Nanobody design against a DUF5318 family protein from Actinomadura

Target sequence: MWSRRLIVEYGLARRAALAELQSGHLTMADACDAHPYLLRAAKYHGEPTDERCPVCRRERLTHVTYVYGDELGRYAGRVKTTDELAEMAHEYGEFRVYVVEVCQSCAWNHLTVSYVLGHGEHPAASGDEPR

Starting nanobody, numbered sequentially along the chain: EVQLVESGGGLVRAGGSLRLSCAASLRTSNYRLYAIGWFRQDPGKEREFVAAIALVDGTTSYPDSVKGRFTISKDNARNAVYLQMNNLKPEDTAVYYCAVVHILVVGSGDADYWGQGTQVTVSS

All structures and changes in binding described here are computed predictions, not measurements.

1. The binder is changed by D57L in CDR2, where the aspartate forms a salt bridge with target R96 and both hydrogen-bonds to and lies against target Y98. What follows is a large predicted loss of binding. The variant cannot be placed reliably on the target, probably because leucine supplies neither the charge nor the hydrogen bond.

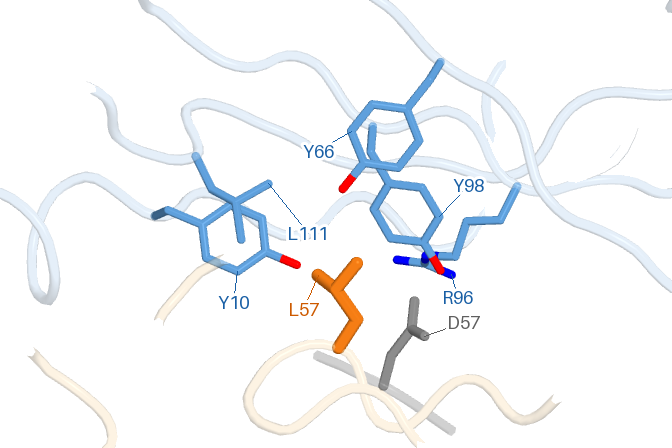
The D57L swap, with the old side chain in gray, the new one in orange, and target residues including R96 and Y98 in blue. Dashes in these pictures mark polar contacts in a single prediction; some don't hold up in repeat predictions, and the text doesn't count them.

2. When D57Y replaces the same partner of target R96 and Y98, binding is expected to weaken sharply relative to the starting design. Again no dependable pose emerges. Tyrosine can hydrogen-bond, but its bulky, neutral ring is apparently no substitute for a carboxylate beside an arginine.

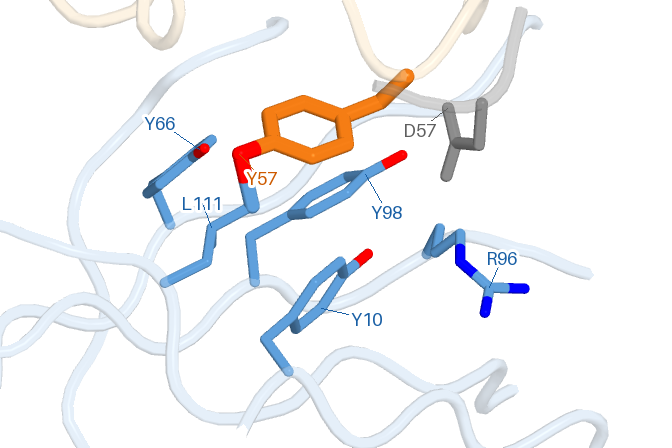
D57Y, shown with target Y10, R96 and Y98.

3. The R32H variant alters a CDR1 arginine that rests against target Y10 and L111. Its predicted binding is worse than the starting design's. H32 reaches only L111, while binder L33 shifts from target L111 to Y66 and binder I103 loses its backbone hydrogen bond to target Y68. Histidine may be too short to cover the same surface.

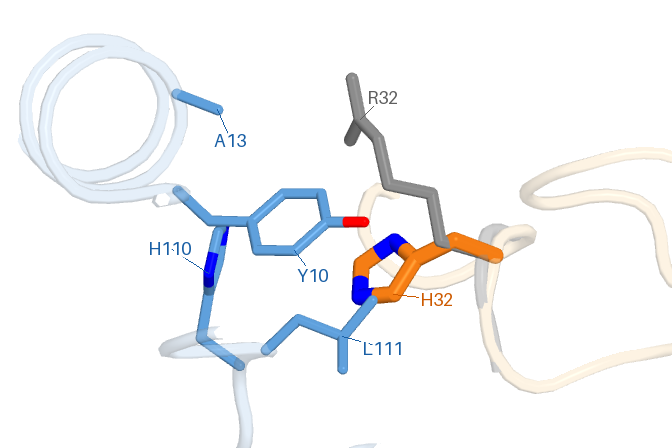
R32H, shown with target Y10, A13 and L111.

4. The L33N swap changes a CDR1 leucine that contacts target V100 and L111. No net effect on binding is predicted, and the swap is not kept. N33 trades those nonpolar contacts for a hydrogen bond to target N109, and binder I103 loses its backbone bond to target Y68. The new polar contact may roughly offset the losses.

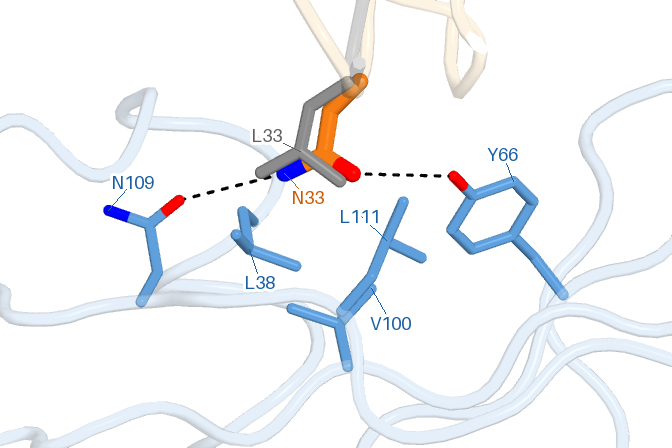
L33N, shown with target V100, N109 and L111.

5. When V56L lengthens a CDR2 valine set against target Y10, Y98 and L111, modelled binding weakens. L56 loses Y98 and the pose shifts. Binder R27 gains a salt bridge to target E20, but binder T28 and S29 lose their contacts. The longer side chain probably fits only by displacing the nanobody.

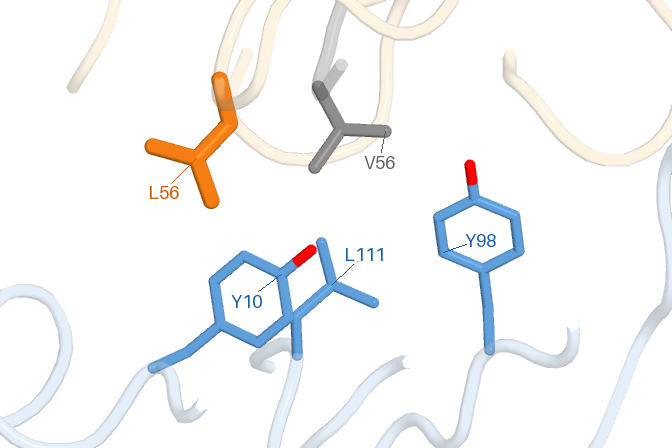
V56L, shown with target Y10, Y98 and L111.

6. The D112Y variant replaces a CDR3 aspartate that hydrogen-bonds to target H35. Against the starting design, its computed binding is worse. Y112 lies against H35 and bonds to the backbone of target D33, while binder T28 and S29 lose hydrogen bonds to target D33 and D30. The ring may disturb CDR1 more than the new contacts repay.

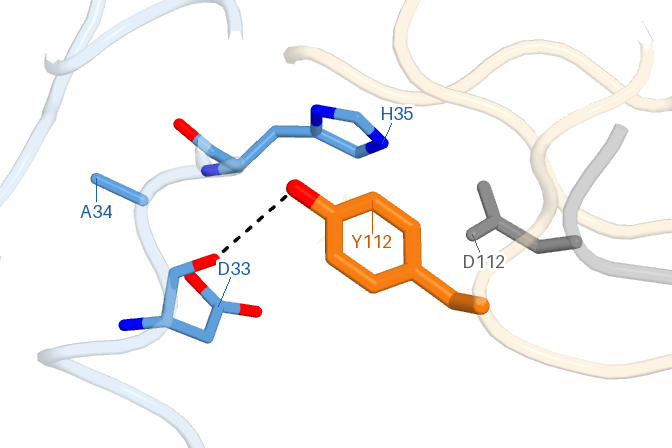
D112Y, shown with target D33, A34 and H35.

7. The binder is changed by L33K, putting a charge where leucine meets target V100 and L111. The predicted result is impaired binding. K33 forms a salt bridge with target D33 and a hydrogen bond to target N109, but the leucine's contacts disappear, as do those of binder T28 and S29. Reaching D33 from here seems to cost more than it gains.

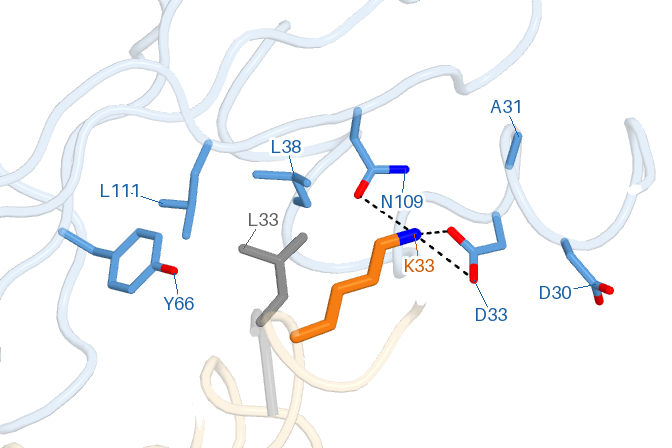
L33K, shown with target D33, N109 and L111.

8. When R32I replaces the CDR1 arginine beside target Y10 and L111, binding is expected to weaken. I32 keeps only L111, and binder T28 and S29 lose their hold on the target. As with histidine, the shorter side chain misses Y10, suggesting that reach matters, though the lost charge could also contribute.

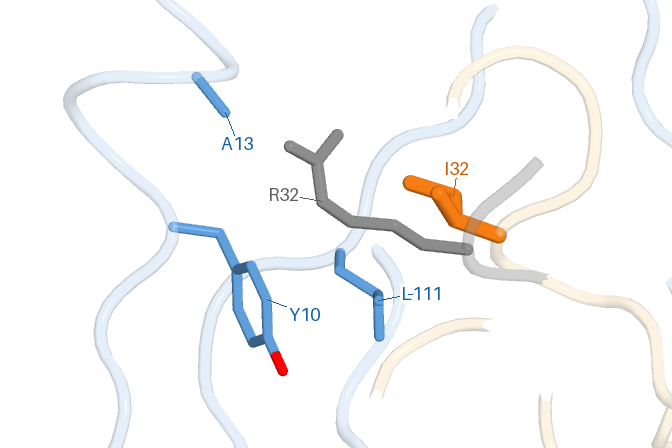
R32I, shown with target Y10, A13 and L111.

9. The T28K variant changes a CDR1 threonine that hydrogen-bonds to target D33. Its predicted binding is better than the starting design's, making it the best design so far. K28 forms a salt bridge with D33, which appears to outweigh the loss of binder S29's contacts and binder N30's bond to the target A31 backbone. Unlike L33K, this swap reaches the acid without sacrificing the leucine.

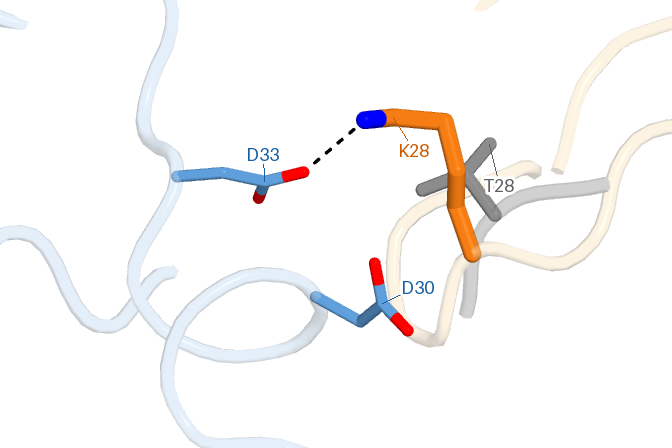
T28K, shown with target D30 and D33.

10. The T28K design is changed by D57F and S61W together in CDR2, where D57 engages target R96 and Y98 and S61 grazes target Y68. A severe impairment of binding is predicted. F57 contacts target Y98 and L111 and W61 lies against Y68, but the salt bridge is gone and the pose shifts. The earlier D57 swaps point to the lost charge, although the tryptophan's share cannot be separated.

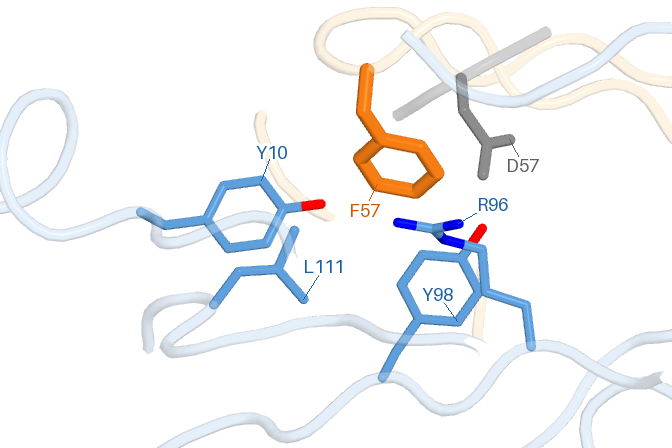
D57F, shown with target R96, Y98 and L111.

11. When V105A trims a CDR3 valine that rests on target Y37, binding is expected to strengthen, and the swap is carried forward with T28K. A105 still touches Y37. Binder L104 now also reaches target Y37 and V79, and binder S108 hydrogen-bonds to Y37. The smaller side chain probably lets its neighbors settle closer to the target.

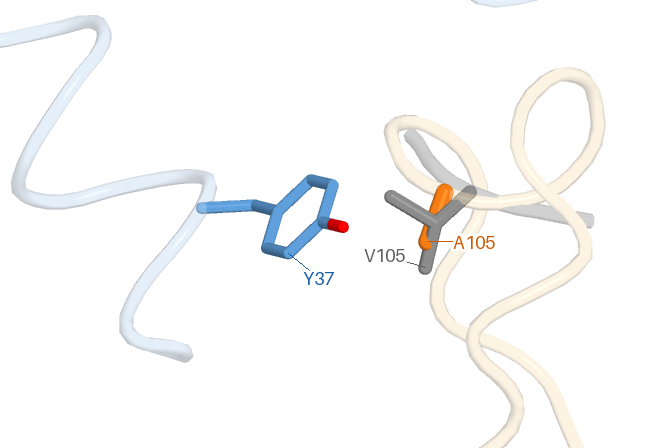
V105A, shown with target Y37.

12. The L104I variant reshapes a CDR3 leucine in contact with target Y37, L38, Y66 and V79. Its predicted binding is about equal to that of the best design so far, so leucine stays. I104 loses Y66 and binder S108 loses its bond to Y37, while binder S29 and N30 gain contacts. This nonpolar patch seems to accept either branching pattern.

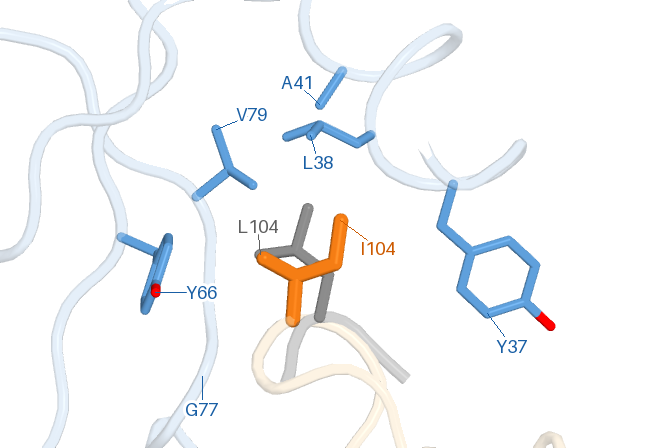
L104I, shown with target Y37, L38, Y66 and V79.

13. The T60Y swap enlarges a CDR2 threonine that only brushes target Y68, G69 and D70. Essentially no change in binding is predicted, and the swap is not kept. Y60 lies against D70 and their backbones hydrogen-bond, while binder S61 gains a bond to Y68. A backbone bond needs no tyrosine, so the ring itself may add little.

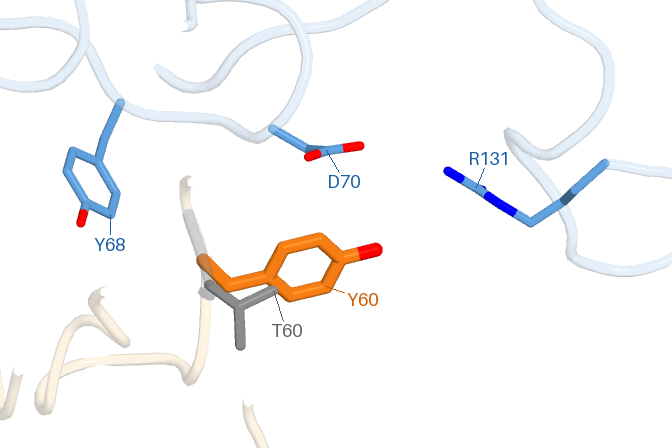
T60Y, shown with target Y68 and D70.

14. When L33Y places a ring at the CDR1 position facing target V100 and L111, modelled binding falls far below that of the best design so far. Y33 keeps both contacts, adds target N109 and H110, and hydrogen-bonds to the target backbone from N109 to L111. Binder S108 loses its bond to target Y37. These contacts do not explain so large a drop, though crowding is possible.

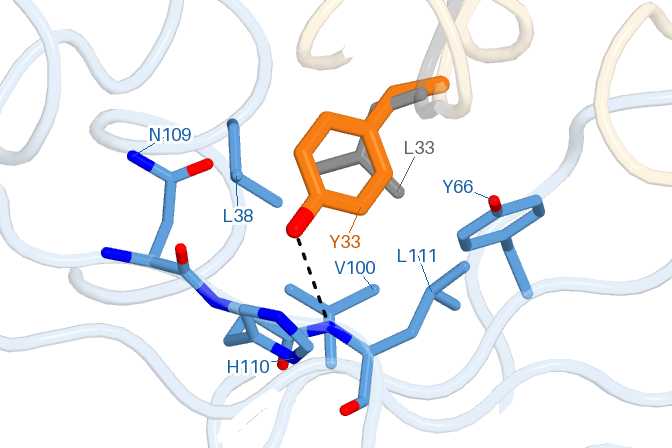
L33Y, shown with target V100, N109, H110 and L111.

15. The D57G variant removes the CDR2 side chain that pairs with target R96 and Y98. Compared with the best design so far, its computed binding is far worse. G57 makes no lasting contact. Since glycine adds no bulk, the likeliest common cause across the D57 swaps is the missing carboxylate.

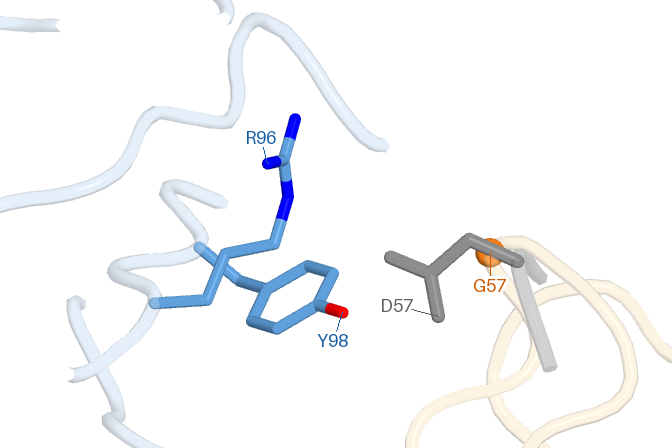
D57G, shown with target R96 and Y98.

16. The binder is changed by S29Y in CDR1 and G107M in CDR3, where S29 skims target L26 and G107 has no stable contact. What follows is a predicted gain in binding, and both swaps are kept. Y29 rests on target A17 and L26, and M107 on target R74. Binder N30 regains hydrogen bonds to target A31 and D33, and binder V56 regains target Y98. Both new side chains plausibly cover unused surface, but neither can be credited alone.

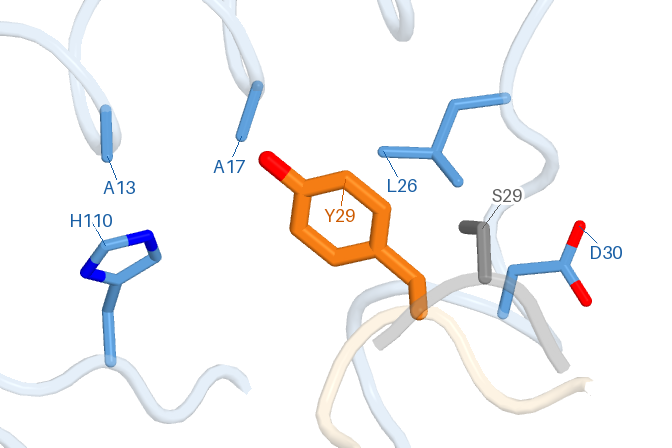
S29Y, shown with target A17, L26 and D30.

17. When Y29H and M107Y replace the binder residues lying on target A17 and L26 and on target R74, respectively, binding is expected to weaken. Y107 still contacts R74, but H29 leaves the nonpolar patch and only grazes target D30. The contacts just regained by binder N30 and V56 also go. This suggests that position 29 is responsible, though the paired swaps leave that unproven.

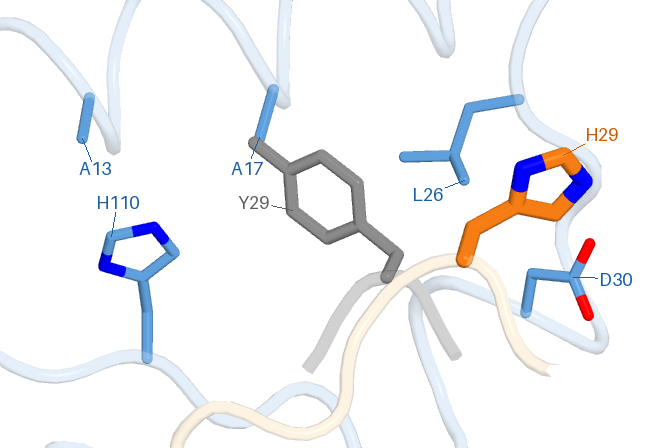
Y29H, shown with target A17, L26 and D30.

The best design overall is variant 16, which carries T28K, S29Y, V105A and G107M. It is predicted to bind far better than the starting nanobody, and its interface is modelled with confidence.

Final sequence: EVQLVESGGGLVRAGGSLRLSCAASLRKYNYRLYAIGWFRQDPGKEREFVAAIALVDGTTSYPDSVKGRFTISKDNARNAVYLQMNNLKPEDTAVYYCAVVHILAVMSGDADYWGQGTQVTVSS

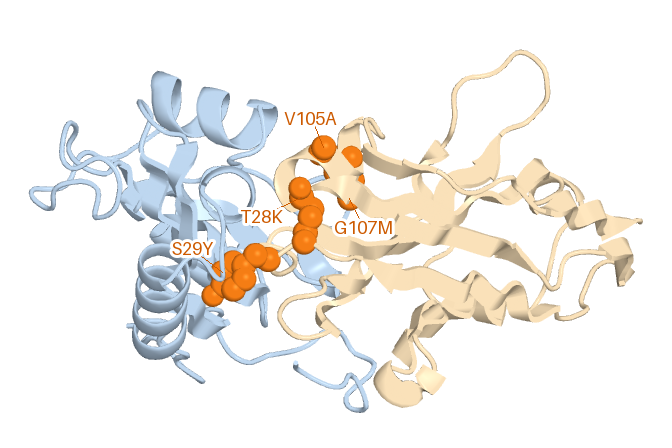
The whole final complex, with the target in pale blue, the binder in pale orange, and the side chains that differ from the start as orange spheres.

Above all, the predictions favor keeping aspartate at binder position 57, facing target R96 and Y98. Every variant that replaces it fares far worse, whether the substitute is aliphatic, aromatic or glycine. Next to it, the compact binder V56 suits target Y10, Y98 and L111 better than leucine does, while a ring at binder position 60 brings no clear benefit.

In CDR1, the predictions favor lysine at 28 to pair with target D33, and arginine at 32 over histidine or isoleucine, even though that arginine contacts only target L111 in the final model. Binder position 33 accepts a medium-sized, neutral residue such as leucine or asparagine, but lysine and tyrosine are best avoided. Tyrosine at binder 29, over target A17 and L26, is favored jointly with methionine at binder 107, against target R74.

In CDR3, they favor a branched nonpolar residue at 104 for the patch around target Y37, L38 and V79, a small one at 105, and aspartate over tyrosine at 112 beside target H35. Added bulk at already occupied positions calls for caution, since several such swaps make new contacts and still lower predicted binding.